The target is the catalytic chain of aspartate carbamoyltransferase from Burkholderiaceae, or possibly one domain of it. The site is a mostly helical surface that mixes nonpolar and charged side chains, and the binder is a 113-residue nanobody.

Target sequence: MASNMKLFRATQQTLLREAMSQLEMTREEFAARLSVSRRTLDKWLLPSESSDFRALPEMGRAYIQEILTWHSVDSSASNR

Starting nanobody: DVQLVESGGGLVQPGGSLRLSCAASESISGAIFMAWYRQGPGEQRELVAVIFRSGRIYYADSVKGRFTISRDNAKNMVYLLMSNLRPEDTAVYYCNRDNKEPWGQGTQVTVSS

In silico complex, binder last:
């Protein structure tokens, strides 16, 4: 819980990488989870100075934050 | 598969109000994202409003201050209260869960003088 609060203020690349780690998803799986193309996800992961960098929309960031929040809650309720 | 049934559309004059309802066939309490979209004739489907599982809400700029989304997890219902309707709000309105198929048939809203 506390780590997610810090994560939600991190760069989009850190948020995306940590989200995939917590959800135990590959890039392909995570792109599908977000209903975006693998290519879009790859561009979100590029360094911000890259010419091909694509900013994560505010709605996209909110959606990822919601997924992570409820993943941790739901996992705690299911697992022992 | 979750089925979503939209209702409450109709013909209204500019400045009028309507309340749209979305009935889900399965529990929506776990849905991260419930949303209303709309599609005008010959147009692409566009996002209108989102309500997240936490209760966080987002609106398209074109509807801010006029539309209100809400969800009732106990009843498996999502609502869209539309006020001060304009001709450009004319569209088929769809509700959706987690931005995934299937989509319902939608409900037609027509705003005409």
């Amino acid at each position: 819980m506390a780590s997610n609060m810090k994560l939600f203020r991190a760069t989009q690349q850190t948020l995306l990488r940590e989200a995939m780690s917590q959800l135990e998803m590959t890039r392909e799986e995570f792109a599908a989870r977000l209903s975006v193309s693998r290519r879009t996800l790859d561009k979100w992961l590029l360094p911000s100075e890259s010419s091909d960098f694509r900013a994560l929309p505010e709605m996209g960031r909110a959606y990822i934050q919601e997924i992570l929040t409820w993943h941790s809650v739901d996992s705690s309720a299911s697992n022992r | 598969d979750v089925q979503l049934v939209e209702s409450g559309g109709g013909l209204v004059q500019p400045g009028g109000s309507l309340r749209l309802s979305c009935a889900a066939s399965e529990s929506i309490s776990g849905a991260i994202f419930m949303a209303w979209y709309r599609q005008g004739p010959g147009e692409q489907r566009e996002l209108v409003a989102v309500i997240f599982r936490s209760g966080r809400i987002y609106y398209a700029d074109s509807v801010k201050g006029r539309f209100t989304i809400s969800r009732d997890n106990a009843k498996n219902m999502v609502y869209l209260l539309m006020s001060n309707l304009r001709p450009e709000d004319t569209a088929v309105y769809y509700c959706n869960r987690d931005n995934k198929e299937p989509w319902g048939q939608g409900t037609q809203v027509t705003v005409s003088s």

Residues are numbered sequentially along each chain, not by an antibody scheme. All structures and outcomes here come from computation, not from experiment.

Q: The binder's S54, in CDR2, hydrogen-bonds to target E66 through both backbone and side chain. Would S54→D be preferred over the starting design?

A: No, the starting design is predicted to bind far better. The variant has no reliable docked position. Aspartate probably fits this close polar contact poorly, and it brings a negative charge up to a glutamate.

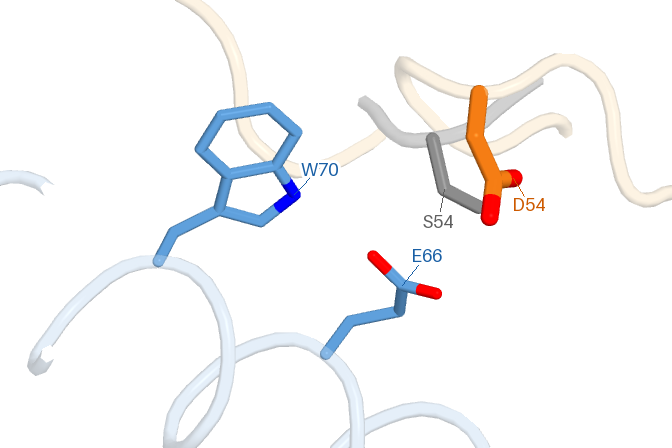
S54→D beside target E66 and W70, with the old side chain in gray, the new one in orange and target residues in blue. Here and below, any dashes link polar atoms that lie close in one sampled model; some don't hold up in repeat predictions, and the text doesn't count them.

Q: In CDR1, I32 rests against target Y63, E66, I67 and W70. What does I32→N do to binding?

A: Predicted binding weakens. Asparagine keeps only W70, which suggests that a polar amide fills this largely greasy patch poorly.

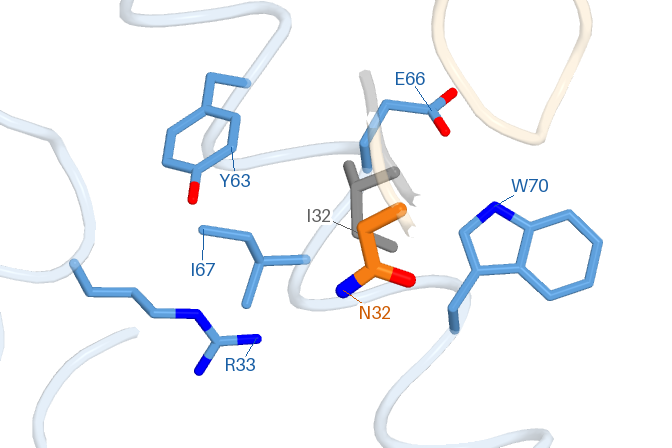
I32→N with target Y63, E66, I67 and W70.

Q: The binder's V50, in CDR2, touches target M59. Does V50→F outperform the best design so far?

A: No, it is predicted to underperform. The ring still meets M59 but finds no new partner, so it may simply crowd the spot.

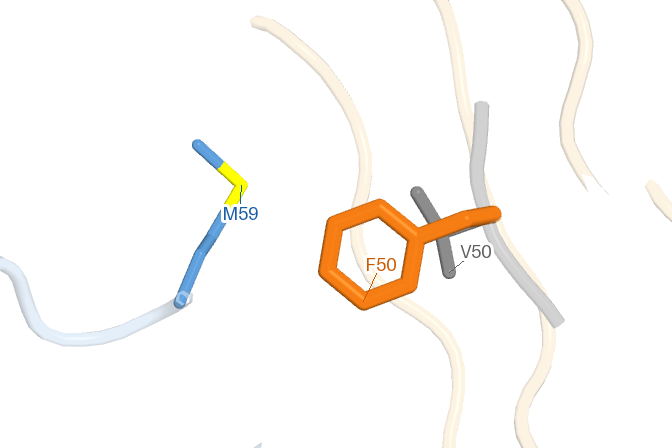
V50→F next to target M59.

Q: CDR2's R56 lies against target A62 and hydrogen-bonds to Q65. What does R56→Y do to affinity?

A: It reduces the predicted affinity. Tyrosine keeps A62 and loses the Q65 bond. A stiff, bulky ring may be awkward here, though the contacts don't settle the cause.

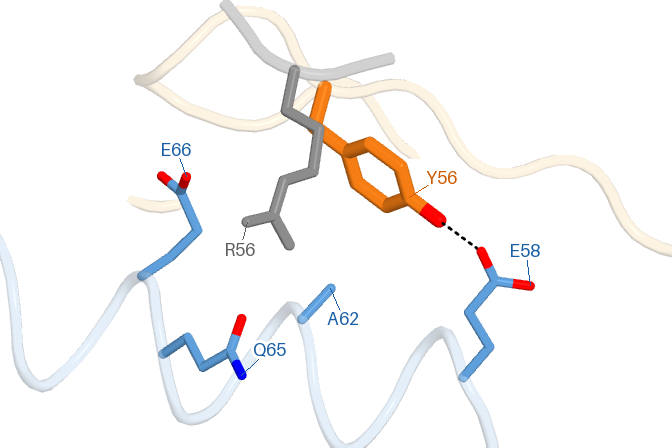
R56→Y near target E58, A62, Q65 and E66.

Q: The binder's Y58, also in CDR2, contacts target M59. Would Y58→F be preferred?

A: Yes, it is predicted to bind better, and it is carried forward. Phenylalanine lies against target E58, M59 and A62. The only chemical difference is the hydroxyl at the ring's tip, which was perhaps a poor fit against this helix.

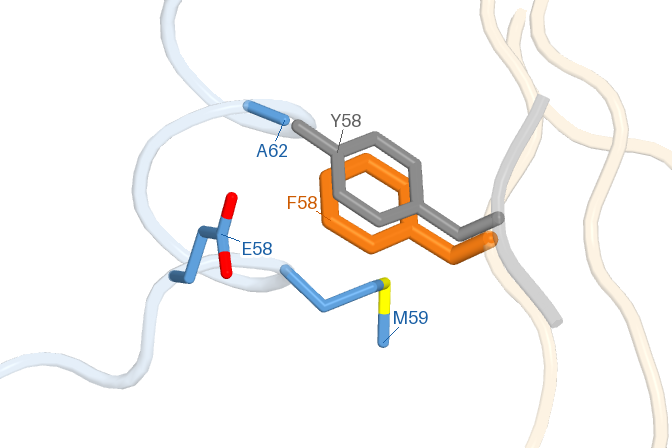
Y58→F with target E58, M59 and A62.

Q: In CDR3, D98 only grazes target S35 and Y63. What consequence does D98→E have?

A: Predicted binding strengthens, so the best design so far now carries Y58→F + D98→E. The glutamate forms a salt bridge with target R33, hydrogen-bonds to and leans on Y63, and bonds to S35 through its backbone. One extra methylene probably brings the same charge within reach of its partners.

Nearby, the binder's K100 gains hydrogen bonds to target S35 and the backbone of A32 and R33. Binder F33 lets go of target M59, and binder R56 of target A62.

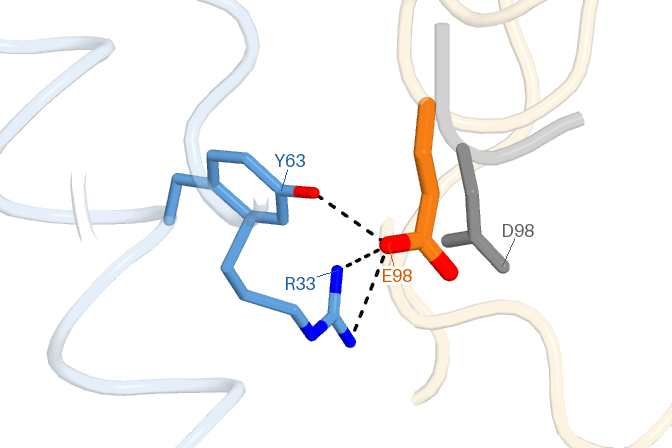
D98→E with target R33 and Y63.

Q: The binder's F33, in CDR1, sits against target Y63. Does F33→T outperform the best design so far?

A: No, it does worse in the prediction. Threonine still touches Y63, but binder I32 loses target I67, binder F52 loses target M59, and binder E98 loses its bond to target S35. The phenyl ring may help position its neighbors.

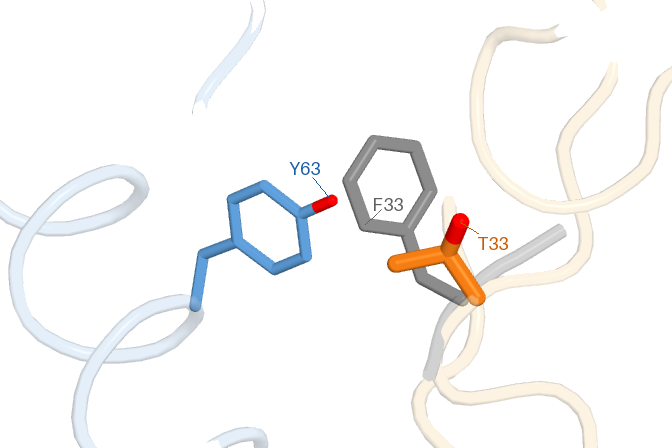
F33→T beside target Y63.

Q: Back to binder I32, nestled among target Y63, E66, I67 and W70. What does I32→L do to affinity?

A: Predicted affinity drops sharply. Leucine keeps all but E66, yet binder E98 loses its salt bridge to target R33 and its hydrogen bonds to S35 and Y63. Leucine is isoleucine's isomer, so shape is the likely issue: moving the branch seems to disturb CDR3's seating.

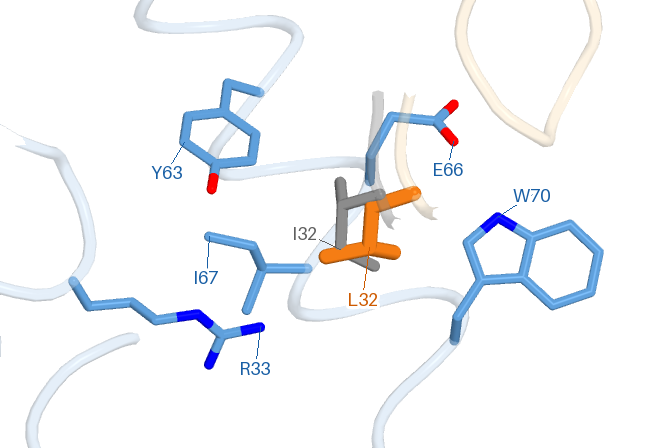
I32→L with target R33, Y63, E66, I67 and W70.

Q: The binder's F58 covers target E58, M59 and A62. Would F58→T be preferred?

A: No, neither is predicted to bind appreciably better, and F58 stays. Threonine only brushes M59, while binder F33 regains its contact with that residue. The ring looks dispensable, so the earlier gain may have come more from removing tyrosine's hydroxyl than from added contact.

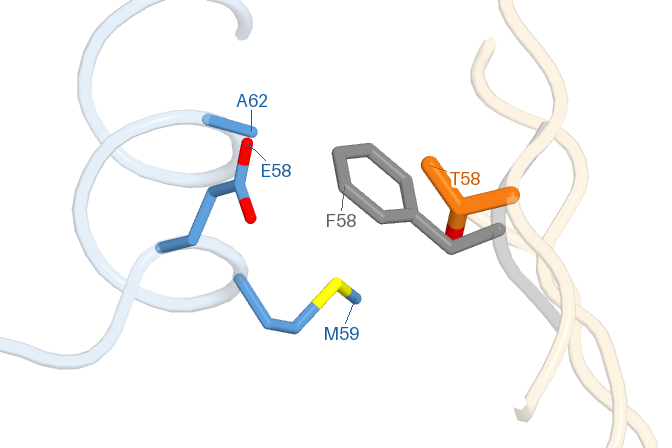
F58→T with target E58, M59 and A62.

Q: CDR3's K100 hydrogen-bonds to target S35 and the backbone of A32 and R33, while sitting near R33's positive charge. What follows from K100→E?

A: Predicted binding is about the same, and K100 stays. Glutamate makes no lasting target contact, and binder N99 loses its hold on target S35. Relief of charge repulsion may offset the lost bonds, or those bonds may be worth little.

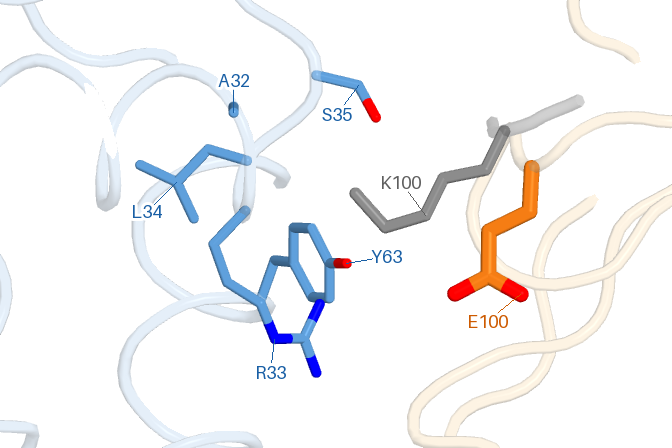
K100→E near target A32, R33, S35 and Y63.

Q: In CDR2, R53 lies along target W70 and forms a salt bridge with D74. Does R53→S outperform the best design so far?

A: No, it is predicted to fall far short. Serine touches and hydrogen-bonds to W70, but the salt bridge is gone. Target E66 also loses its contact with binder I32 and its bond to the backbone of binder S54. Arginine's length and charge probably anchor this end of the interface.

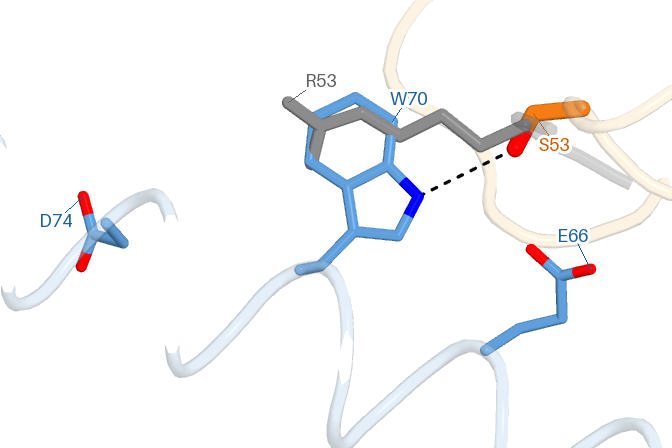
R53→S with target E66, W70 and D74.

Q: Binder F33 has target Y63 as its partner. What does F33→W do to affinity?

A: It lowers the predicted affinity. Tryptophan adds contacts with target R33 and I67, but binder I32 loses target Y63, binder F52 loses target M59, and binder E98 loses its bond to target S35. With smaller and larger residues both unsettling the neighbors, phenylalanine appears well sized.

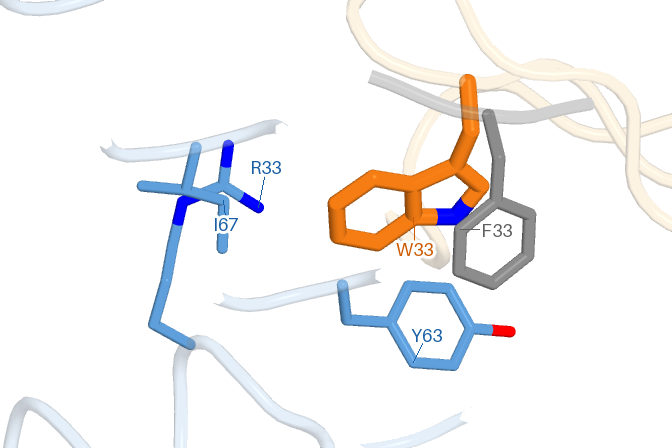
F33→W with target R33, Y63 and I67.

Q: Binder R53 spans target W70 and D74. Would R53→Y be preferred?

A: No, the best design so far is expected to bind better. Tyrosine rests on target E66 and W70 and hydrogen-bonds to W70's backbone. That extra contact may be why it suffers less than serine, but neither supplies a charge for D74.

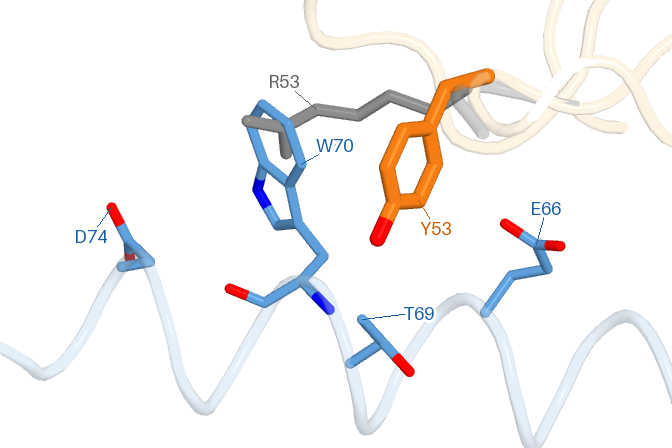
R53→Y with target E66, W70 and D74.

Q: What consequence does I32→F have, given that binder I32 touches target Y63, E66, I67 and W70?

A: Predicted binding becomes much weaker. The ring keeps all those partners and adds target R33, while binder E98 stops leaning on target Y63. The contacts alone don't explain so large a drop, but the patch may be too snug for a ring.

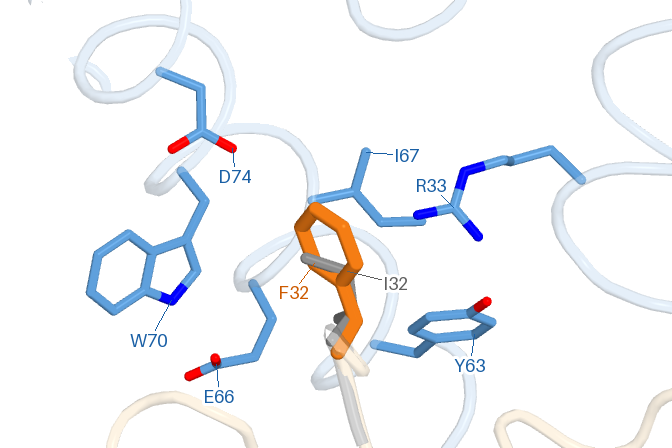
I32→F with target R33, Y63, E66, I67 and W70.

Q: In the best design so far, binder R56 forms a salt bridge with target E58. Does R56→L outperform it?

A: No, they are predicted to perform alike, and R56 stays. Leucine just skims target A62 and E66, so the salt bridge apparently adds little, as is common for exposed ion pairs.

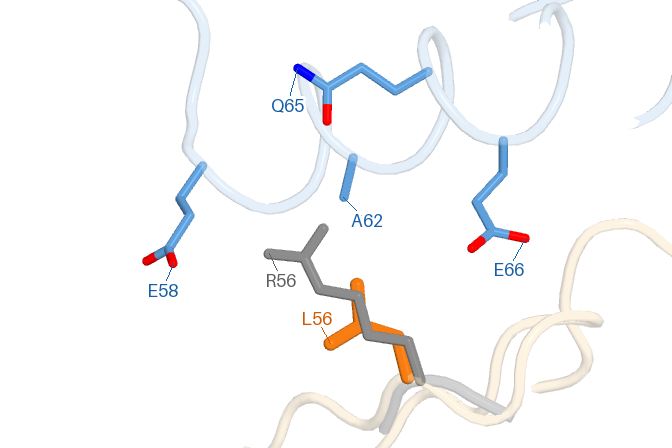
R56→L near target E58, A62, Q65 and E66.

Q: CDR2's F52 is surrounded by target M59, A62, Y63 and E66. What does F52→G do to affinity?

A: Predicted affinity plummets, and no dependable binding arrangement emerges. Glycine likely leaves a hole in the nonpolar center of the interface, and it may loosen the loop too.

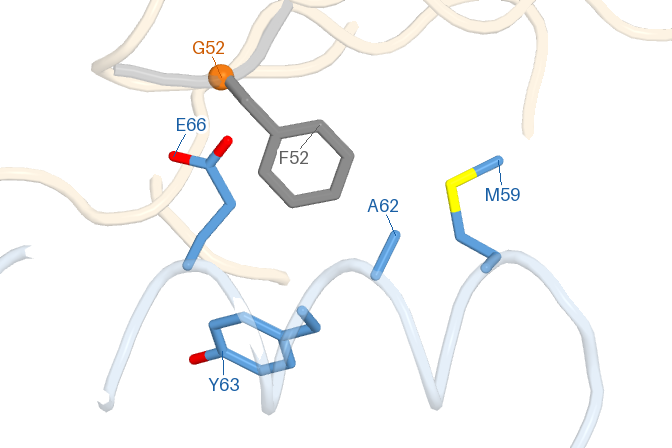
F52→G, laid onto the earlier design's pose, with target M59, A62, Y63 and E66.

Q: Would R56→S be preferred over keeping the binder's arginine, which pairs with target E58?

A: No, the prediction is roughly a tie, so R56 remains. Serine makes only glancing contact with target E66. Since leucine and serine both pass, tyrosine's earlier trouble may have been its bulk, though it was tried on the starting design.

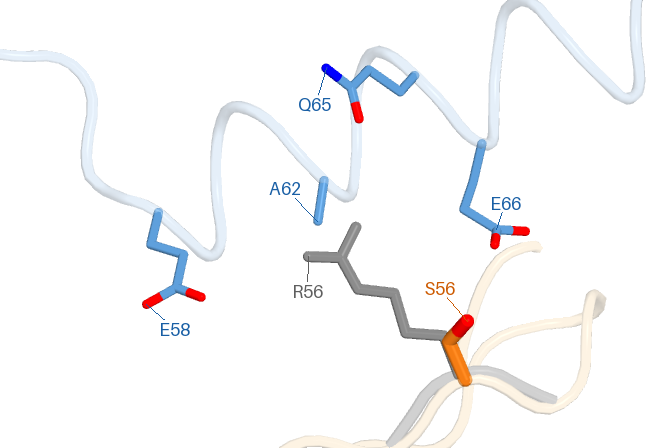
R56→S near target E58, A62, Q65 and E66.

Q: Binder S54 holds target E66 by backbone and side-chain hydrogen bonds. What consequence does S54→N have?

A: Predicted binding is far weaker, with no trustworthy placement on the target. Asparagine is neutral yet fails as aspartate does, so charge can't be the whole story. Serine's small size and hydroxyl geometry probably matter.

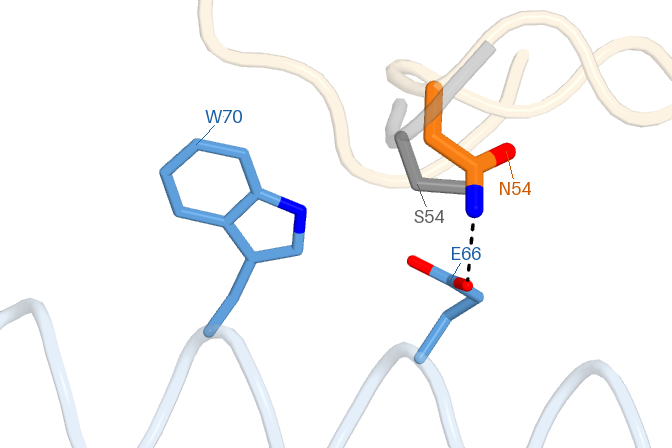
S54→N beside target E66 and W70.

Q: CDR1's G30 makes no consistent contact with the target. Does G30→S outperform the best design so far?

A: No, the two are predicted to be about level, and G30 stays. Binder R56 picks up target A62 and Q65, but the serine itself remains clear of the target, which likely explains the tie.

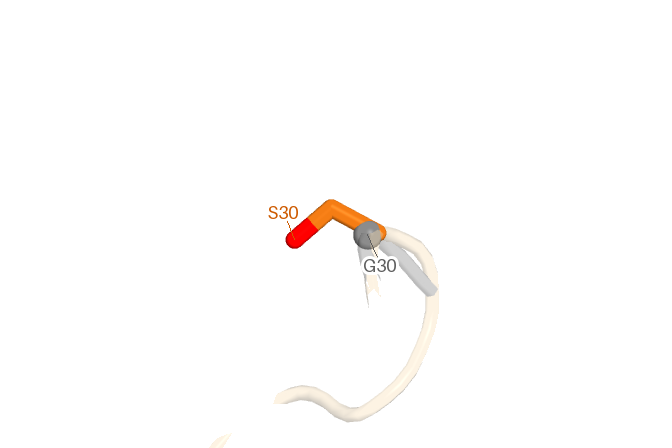
G30→S, with no target residue close enough to be drawn.

The best design overall is Y58→F + D98→E. It is predicted to bind far better than the starting nanobody, with a confidently modelled interface.

Final sequence: DVQLVESGGGLVQPGGSLRLSCAASESISGAIFMAWYRQGPGEQRELVAVIFRSGRIFYADSVKGRFTISRDNAKNMVYLLMSNLRPEDTAVYYCNRENKEPWGQGTQVTVSS

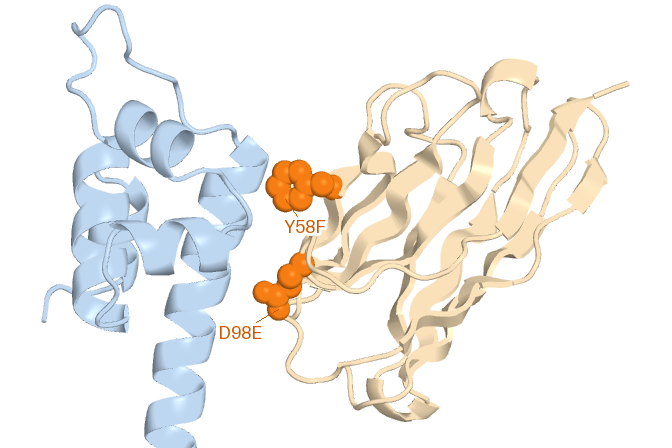
The final complex, with the target in pale blue, the binder in pale orange and the side chains that differ from the start as orange spheres.

So what does this target want? The predictions favor a closely fitted nonpolar core against the helix running from target M59 to W70: on the binder, isoleucine at 32, phenylalanine at 33 and 52, and a compact valine at 50. Around that core they favor specific polar partners: arginine at 53 for target W70 and D74, serine at 54 for target E66, and glutamate at 98, long enough to reach target R33 and Y63.

Binder positions 30, 56, 58 and 100 look more forgiving, although tyrosine is disfavored at both 56 and 58. The predictions argue against enlarging, shrinking or reshaping the core, swapping S54 for a bigger polar residue, or giving up the charge at 53. Extra contacts are a poor guide here, since larger rings at 32 and 33 touch more of the target and still lower predicted binding.